# Mutating an antibody Fv against a DUF3224 domain-containing protein

The target is a DUF3224 domain-containing protein from Verrucomicrobiota.

Target sequence: MNIDLSNPDGQGIFAITAIQHKGQVMTAHMEGKVEGYGLVRLTHDYEHISNVGHDGRSGGTVSGTAEAILDNGGVVSTPHMGTFTRDGGKMTVYFTDYVTNGDFNFVRFEVDLISKSSNVSFWSLK

Starting Fv, numbered sequentially along each chain: VH: EVQLVESGGGLVQPGGSLRLSCAASGFTISKKEMSWVRQAPGKGLEWVATIISKTGVTYYLDSVKGRFTISRDSSKNTLYLQMNSLRAEDTAVYYCAPLGYSPRDYWGQGTLVTVSS VL: DIQMTQSPSSLSASVGDRVTITCKASQNIDGYLAWYQQKPGKAPKTLIYLASQLATGVPSRFSGSGSGTDFTLTISSLQPEDFATYFCLQYYSDPSTFGQGTKVEIK

Modelled complex:
């Protein structure tokens, strides 16, 4: 199986509805429509793992859960975890998820903390 | 690499039926939200029908609801549009496309449907 | 249903001109707006998705902006190959709907 990053299986837009900081963890809440999954709400915890750049760049781990209300009214959820890089107010996030409907995805978020938005792309792994 | 090929168009009398096919290669059609779009001669683009990738829920343009059925066959990687009770105003070139959610250009050449007596 | 209104319906421009086309939605569509280019006798070609993201292989002179109800397609320096009809599409809710189109002609 090959993943073509230029050709995601689905995309969407999230609004960041809240950000909280507790120690080294930034928690972001997001909601939005995602192709195929309908309305999605999620929480991501971003934890920095050692600063990898003295020039203001950083990175770390992400963990979270999401819940989707599908177009037929059904509900699915997914715990997930991955890694991120950060350059100021922008983050690139990669994770995999396993959804309660059996879906298995590779996921990319492109987060803009200033505009409070995130673009999501996903690729089906099965 | 990615290709969509529409077929099944032709000349048909009012009240007749046609089944359009859209064969996909380079991607899995059942993983994408897929749509039929039509364009009457000299006119703009008009969305006709959509099938949702995860649930198979279908949506239709009001003027075709009850007459057209969108479906897919994952084993053939093909999208279909069954068109019944055809009317003159259904005359158009019909395209299939994943619309909007596609960062790549997924349009074929379309297939012409002409409804006339 | 969400109505999409494009402005203008047509325009004349010269090579090198900055061209701006607008698309207004009758209801909020967030950023679920695409732009397509179509030349006579050809299938449409995807330019922009998610309001502002360039499709693969689209020249950087094309850009999209906007969210909510008001959207803009900009061609920063018109080239000979850019004379075409441009359509917007909302895909926020079904039925998805196209704008009426904007024909860009050589002056």
């Amino acid at each position: 199986m090959n993943i073509d990053l230029s050709n995601p299986d689905g995309q969407g837009i999230f609004a960041i509805t809240a950000i909280q900081h507790k120690g080294q963890v930034m928690t972001a809440h997001m909601e939005g429509k995602v192709e195929g999954y309908g309305l999605v709400r999620l929480t991501h915890d971003y934890e920095h793992i050692s600063n990898v750049g003295h020039d203001g760049r950083s990175g770390g781990t992400v963990s979270g859960t999401a819940e989707a209300i599908l177009d037929n009214g059904g509900v699915v959820s997914t715990p997930h975890m991955g890694t991120f890089t950060r350059d100021g107010g922008k983050m690139t996030v990669y994770f995999t998820d396993y959804v309660t409907n059996g879906d298995f995805n590779f996921v990319r978020f492109e987060v803009d903390l200033i505009s409070k938005s995130s673009n999501v792309s996903f690729w089906s792994l099965k | 690499e990615v290709q969509l090929v529409e077929s099944g168009g032709g000349l048909v009398q009012p009240g007749g039926s046609l089944r359009l096919s859209c064969a996909a290669s380079g991607f899995t059609i059942s993983k994408k939200e897929m749509s039929w779009v039509r364009q009457a001669p000299g006119k703009g683009l008009e969305w006709v029908a959509t099938i949702i990738s995860k649930t198979g829920v279908t949506y239709y343009l009001d003027s075709v609801k009850g007459r057209f059925t969108i479906s897919r066959d994952s084993s053939k990687n093909t999208l279909y549009l069954q068109m019944n009770s055809l009317r003159a105003e259904d005359t158009a070139v019909y395209y299939c496309a994943p619309l909007g959610y596609s960062p790549r250009d997924y349009w074929g050449q379309g297939t012409l449907v002409t409804v006339s007596s | 249903d969400i109505q999409m209104t494009q402005s203008p319906s047509s325009l004349s421009a010269s090579v090198g001109d900055r061209v701006t086309i607008t698309c207004k939605a009758s209801q909020n569509i967030d950023g679920y707006l695409a732009w397509y280019q179509q030349k006579p006798g050809k299938a449409p070609k995807t330019l922009i998705y998610l309001a502002s993201q360039l499709a693969t292989g689209v020249p950087s002179r094309f850009s999209g902006s906007g969210s909510g109800t008001d959207f803009t397609l900009t061609i920063s320096s018109l080239q000979p190959e850019d004379f075409a009809t441009y359509f917007c599409l909302q895909y926020y809710s079904d039925p998805s709907t196209f704008g009426q189109g904007t024909k860009v002609e050589i002056k």

All structures and changes in binding described here are predicted, not measured.

## Round 1: VL glutamine 53 to lysine

As a variant of the starting design, the lysine mutant is predicted to be an equally effective binder. In CDR-L2, Gln53 only grazes target Asn119, whereas lysine forms a salt bridge with target Glu110. Meanwhile, VH Lys31 and Lys32 stop packing against target Asp9, which may offset the new ion pair. The mutation is not kept.

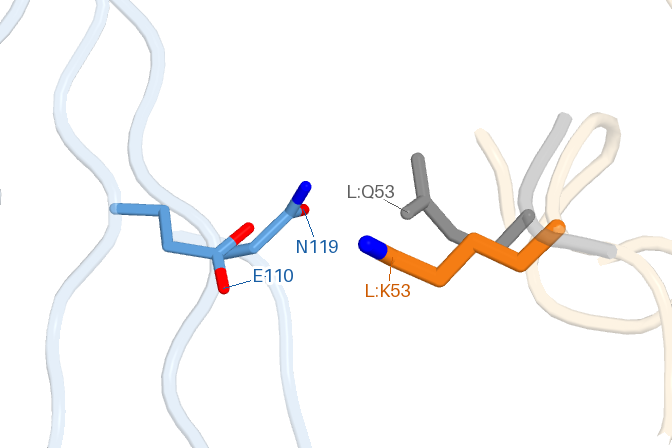
VL glutamine 53 to lysine near target Glu110 and Asn119, with the old side chain gray, the new one orange and target residues blue. Only one of the repeated predictions is pictured each time, with dashes for its possible hydrogen bonds; the text counts only contacts that most of the models share.

## Round 2: VH glycine 26 to arginine, glutamate 33 to lysine and proline 103 to leucine

Together, these mutations seem to diminish predicted affinity. In CDR-H1, Arg26 finds no lasting partner, and Lys33 still packs against target Glu35 but lacks the former backbone hydrogen bond. In CDR-H3, Leu103 trades proline's packing on target Pro8 for packing and a backbone hydrogen bond with Ser6.

Some neighboring contacts form, but VH Thr55 and Val57 lose their packing on target Leu70 and Asn72. No one mutation can be blamed, and the starting design stays.

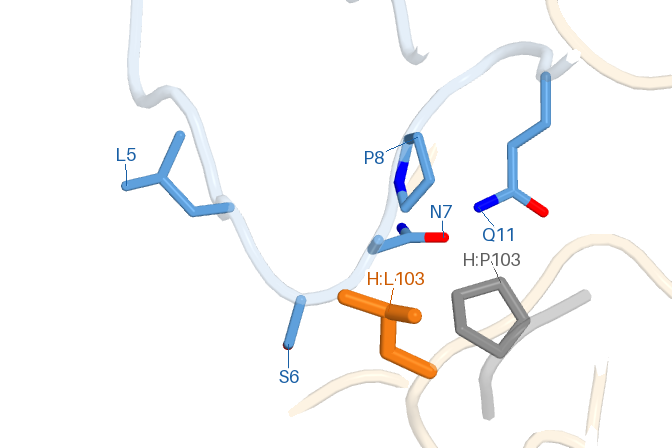
VH proline 103 to leucine beside target Leu5 through Pro8 and Gln11.

## Round 3: VH isoleucine 52 to threonine and lysine 54 to asparagine

Once these CDR-H2 mutations are introduced, the Fv becomes a weaker binder in the model. Ile52 packs against target Asp71, which the smaller threonine hardly reaches. Lys54 lies against target Gly36, Tyr37 and Phe122 and forms a salt bridge with Asp103. Asparagine retains only Gly36, adding a hydrogen bond to its backbone. The lost reach and charge probably outweigh that bond, and the pair is discarded.

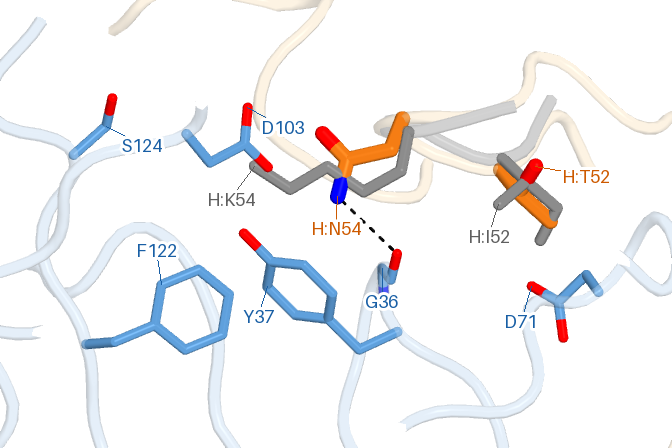
VH lysine 54 to asparagine and isoleucine 52 to threonine, with target Gly36, Tyr37, Asp71, Asp103 and Phe122.

## Round 4: VH tyrosine 101 to proline

With proline here, predicted binding falls far below that of the best design so far. Tyr101, in CDR-H3, packs against target Glu35. The mutant cannot be placed on the target reliably, so its contacts are unknown. Proline removes the aromatic ring and constrains the backbone, and either could disrupt the loop. Tyrosine stays.

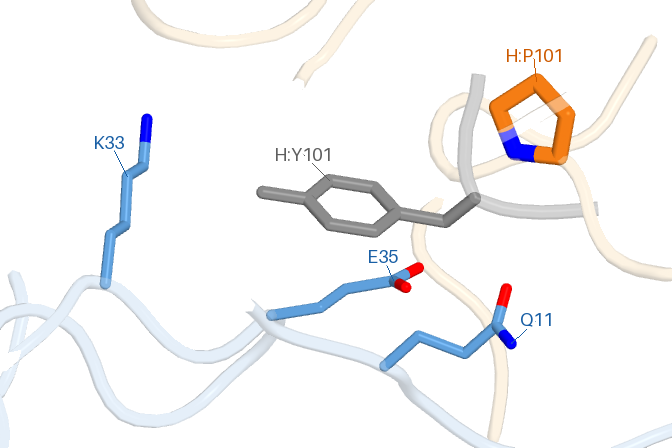
VH tyrosine 101 to proline near target Gln11, Lys33 and Glu35.

## Round 5: VL tyrosine 92 to aspartate

In predicted binding, aspartate leaves the Fv on par with the best design so far. This CDR-L3 position hydrogen-bonds to target Lys33 through its backbone with either side chain. Aspartate adds a salt bridge to the same lysine, but the cost of stripping water from the charges may cancel the benefit. The mutation is not adopted.

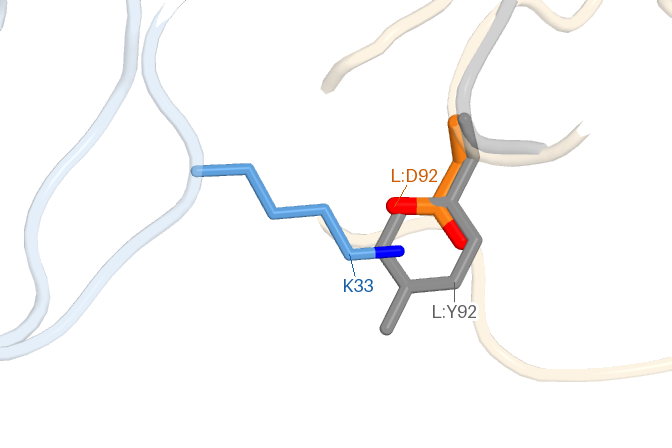
VL tyrosine 92 to aspartate beside target Lys33.

## Round 6: VH glutamate 33 to aspartate, VL serine 52 to threonine and VL tyrosine 92 to glycine

With these mutations, the Fv is expected to bind more tightly. VH Asp33 preserves the backbone hydrogen bond and packing with target Glu35, although their negative charges lie close. VL position 52, in CDR-L2, has no persistent target contact before or after. VL Gly92 keeps the backbone bond to target Lys33, which evidently needs no side chain.

Elsewhere, VH Tyr59 gains a hydrogen bond to target Asp71. That may explain the improvement, but it cannot be traced to one mutation. All three are carried forward.

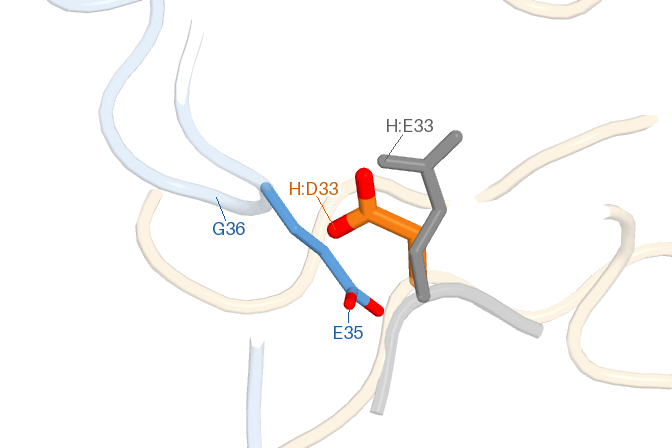
VH glutamate 33 to aspartate beside target Glu35 and Gly36.

## Round 7: VH arginine 104 to isoleucine and VL glycine 31 to aspartate

This variant of the best design so far is predicted to be a weaker binder. In CDR-H3, Ile104 still packs against target Asn7 but cannot form arginine's salt bridge with Asp4. In CDR-L1, Asp31 rests against target Ile13, which glycine only brushes, placing a charge by a nonpolar side chain. VH Tyr59 also loses its bond to target Asp71, and VL Tyr49 its packing on Gln11. Any of these could contribute, and neither mutation is kept.

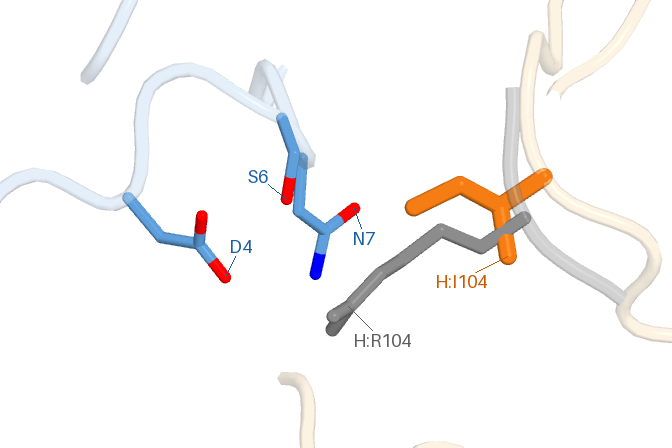
VH arginine 104 to isoleucine near target Asp4, Ser6 and Asn7.

## Round 8: VL aspartate 94 to glutamine

Glutamine at this CDR-L3 position seems to enhance predicted affinity. Asp94 sits close to target Asp71, a like charge, whereas the neutral glutamine makes no lasting contact. Relief of repulsion is the likely reason, and it appears to outweigh the loss of a backbone hydrogen bond from VL Tyr91 to target Lys33. Gln94 joins the best design so far.

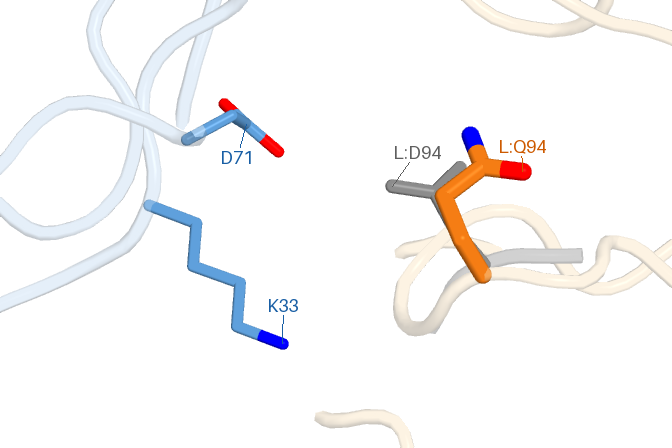
VL aspartate 94 to glutamine near target Lys33 and Asp71.

## Round 9: VH lysine 32 to threonine and VL tyrosine 32 to phenylalanine

Once both are introduced, the Fv is modelled as a much weaker binder. In CDR-H1, Thr32 exchanges lysine's packing on target Asp9 for a hydrogen bond to Glu35. In CDR-L1, Phe32 still packs against target Ile13 and Lys33 but lacks the hydroxyl that bonds to their backbones. Leaving those strand backbone groups without a partner could be costly, though this round does not isolate the effect. VH Ile52, Tyr59 and Tyr101 also lose contacts. Both mutations are dropped.

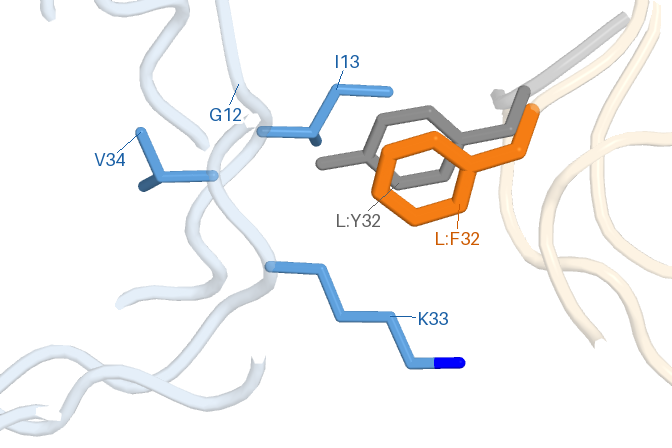
VL tyrosine 32 to phenylalanine with target Gly12, Ile13, Lys33 and Val34.

## Round 10: VL tyrosine 49 to tryptophan

Tryptophan at this framework position brings predicted binding down relative to the best design so far. Both rings pack against target Gln11, so the extra bulk gains no new partner. VH Tyr59 loses its bond to target Asp71, perhaps because the larger ring shifts how the Fv sits. Tyrosine is retained.

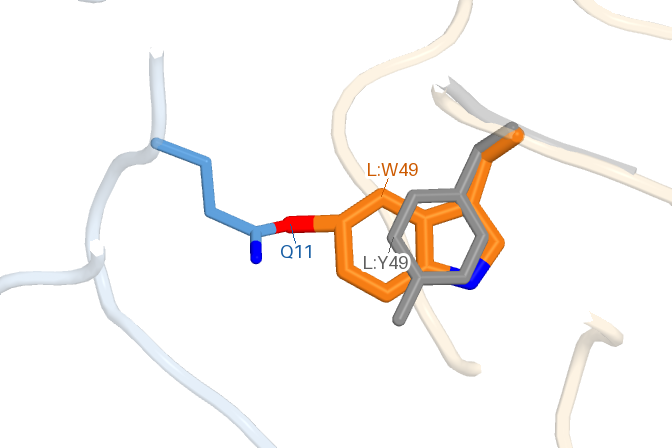
VL tyrosine 49 to tryptophan beside target Gln11.

## Round 11: VH tyrosine 59 to leucine and VL serine 93 to lysine

In predicted binding, this pair makes the Fv far inferior to the best design so far. In CDR-H2, Leu59 cannot replace tyrosine's hydrogen bond to target Asp71. In CDR-L3, Lys93 only skims target Lys33, as serine does, but brings a like charge. VH Asp33 also stops packing on target Glu35, and VH Ile52 on Gly36 and Asp71. The heavy chain's hold on these target loops appears to loosen, though either mutation could be responsible. Neither is kept.

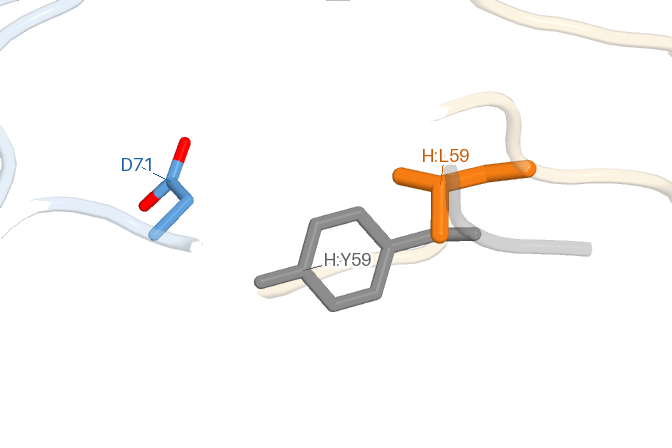
VH tyrosine 59 to leucine near target Asp71.

## Round 12: VL tyrosine 91 to phenylalanine

With phenylalanine here, the Fv is expected to bind more tightly. Neither ring at this CDR-L3 position contacts the target consistently, so the effect is probably indirect. VH Asp33 gains a hydrogen bond to the backbone of target Gly36, and VH Tyr59 now packs against Asp71. Removing the hydroxyl may let the neighboring loops settle better. Phe91 is carried forward.

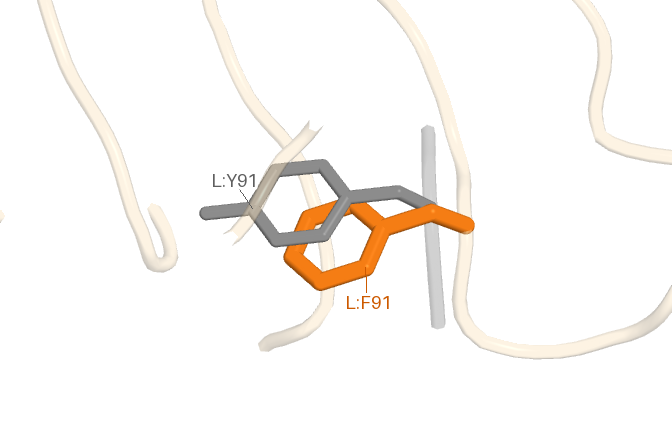
VL tyrosine 91 to phenylalanine, with no target residue close enough to be drawn.

## Round 13: VH arginine 104 to threonine and VL glycine 92 to aspartate

As a variant of the best design so far, this double mutant is predicted to be a stronger binder. VH Thr104 gives up the salt bridge with target Asp4 and only lightly touches Ser6 and Asn7. VL Asp92 adds a salt bridge to target Lys33 while keeping the backbone bond.

Aspartate made no clear difference in round 5, where it replaced tyrosine in another background, so it cannot simply take the credit. The bridge to target Asp4, however, appears dispensable here. Both mutations are kept.

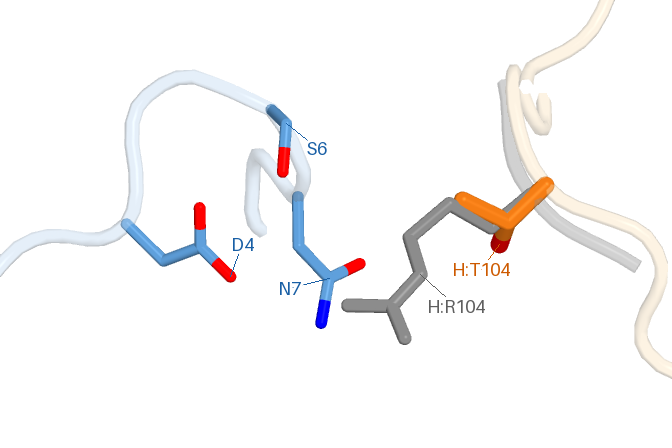
VH arginine 104 to threonine near target Asp4, Ser6 and Asn7.

## Round 14: VH isoleucine 52 to arginine

Arginine seems to diminish predicted affinity. It forms a salt bridge with target Asp71 but loses isoleucine's packing on Gly36, while VH Tyr101 parts from target Val34. Considered alongside round 3, this suggests that a branched nonpolar side chain fits between these target loops better than a polar one. Isoleucine stays.

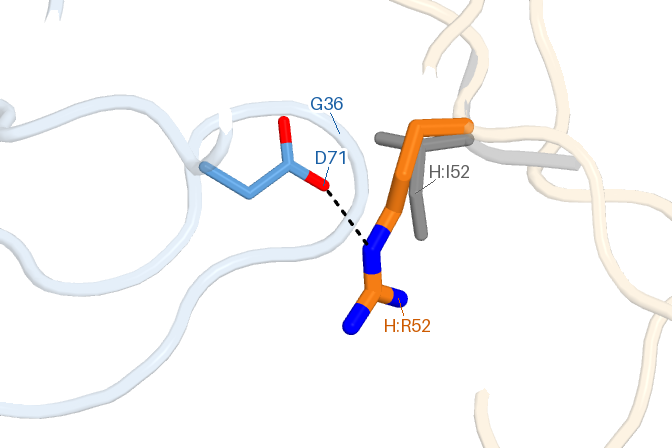
VH isoleucine 52 to arginine with target Gly36 and Asp71.

## Round 15: VH lysine 32 to phenylalanine and tyrosine 106 to alanine

Once these mutations are introduced, the Fv is predicted to be a weaker binder. Phe32 still packs against target Asp9 but cannot reproduce lysine's hydrogen bond to the backbone of Pro8. In CDR-H3, Ala106 loses tyrosine's bond to target Asn7, and VH Pro103 stops packing on Gln11. Both mutations remove polar links to the same target loop, a plausible cause of the decline. Neither is adopted.

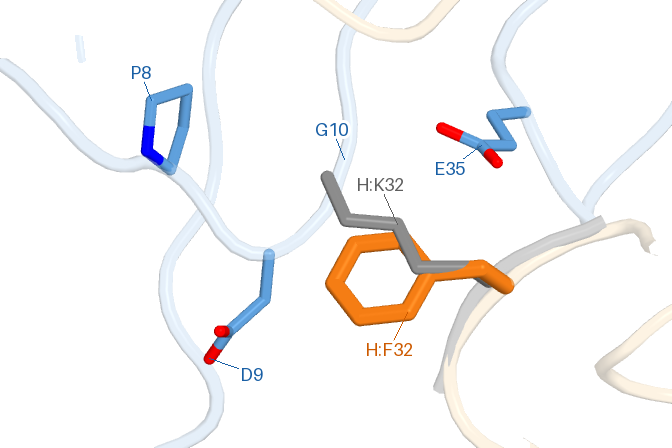
VH lysine 32 to phenylalanine with target Pro8, Asp9, Gly10 and Glu35.

## Round 16: VH lysine 31 to arginine, isoleucine 52 to lysine and lysine 54 to glutamate

With this trio, predicted binding drops far below that of the best design so far. In CDR-H1, Arg31 loses lysine's salt bridge and packing with target Asp9. Lys52 keeps contact with target Asp71 but not Gly36. Glu54 hydrogen-bonds to target Asn101, yet leaves Tyr37 and puts a negative charge beside Asp103, lysine's former partner. VH Asp33, Tyr59 and Tyr101 also lose contacts. The charge reversal is a likely contributor, though it is not tested alone. All three are discarded.

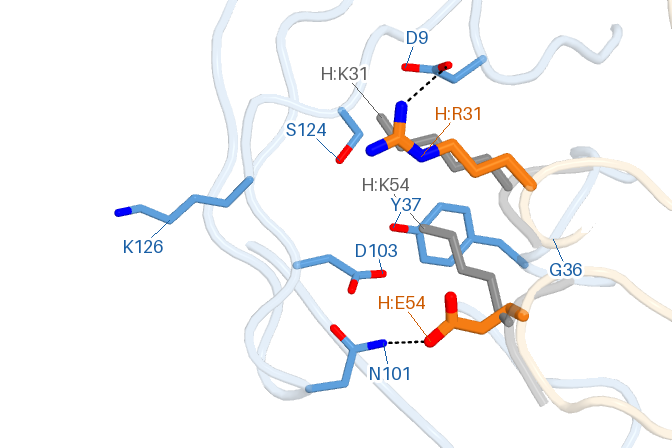
VH lysine 54 to glutamate and lysine 31 to arginine, with target Asp9, Gly36, Tyr37, Asn101 and Asp103.

## Round 17: VH aspartate 33 to histidine and proline 103 to tyrosine

In predicted binding, this pair makes the Fv inferior to the best design so far. His33 keeps the contacts with target Glu35 without the like charge. Tyr103 retains packing on target Pro8 and Gln11 and adds packing and a hydrogen bond with Asn7.

These local changes look favorable, and VH Ser53 gains a backbone partner in target Gly36. However, VH Ile52, Tyr59 and Tyr101 lose contacts with target Gly36, Asp71 and Val34, respectively. The larger side chains may displace their neighbors, and neither is kept.

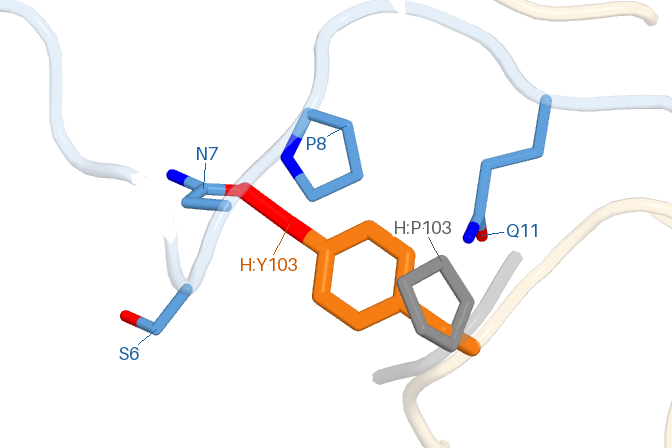
VH proline 103 to tyrosine beside target Ser6, Asn7, Pro8 and Gln11.

## The final design

The best design overall comes from round 13. It differs from the start by VH Asp33 and Thr104 and VL Thr52, Phe91, Asp92 and Gln94. It is predicted to bind far better than the starting Fv, and its interface is modelled with confidence.

Final sequence: VH: EVQLVESGGGLVQPGGSLRLSCAASGFTISKKDMSWVRQAPGKGLEWVATIISKTGVTYYLDSVKGRFTISRDSSKNTLYLQMNSLRAEDTAVYYCAPLGYSPTDYWGQGTLVTVSS VL: DIQMTQSPSSLSASVGDRVTITCKASQNIDGYLAWYQQKPGKAPKTLIYLATQLATGVPSRFSGSGSGTDFTLTISSLQPEDFATYFCLQFDSQPSTFGQGTKVEIK

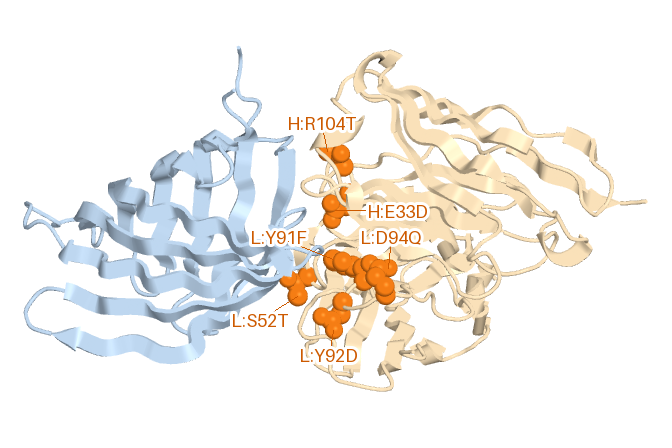
The final complex, with the target pale blue, the binder pale orange and side chains that differ from the start as orange spheres.

## What this target wants from a binder

The predictions favor matching charges at the target's acidic residues: VH Lys31 by Asp9, VH Lys54 by Asp103, and a neutral VL position 94 near Asp71. Extra salt bridges alone do not improve the predictions, although VL Asp92 by target Lys33 belongs to the best combination.

They also favor tyrosines that supply hydrogen bonds: VL Tyr32 to the target's Ile13 and Lys33 backbones, VH Tyr59 to Asp71, and VH Tyr106 to Asn7. VH Lys32 does similar work at the target's Pro8 backbone. Support for these residues comes from combined mutations, so their individual worth is uncertain.

For packing, the preferred residues are VH Ile52 against target Gly36 and Asp71, VH Tyr101 against Gln11, Gly12, Val34 and Glu35, and VL Tyr49 against Gln11. The best combination also keeps compact residues at VH 33 and 103, and phenylalanine is favored over tyrosine at VL 91.

The predictions argue against proline at VH 101, tryptophan at VL 49, polar or charged replacements at VH 52, and probably an acid at VH 54. They also caution against gaining a local contact at the expense of the packing around it.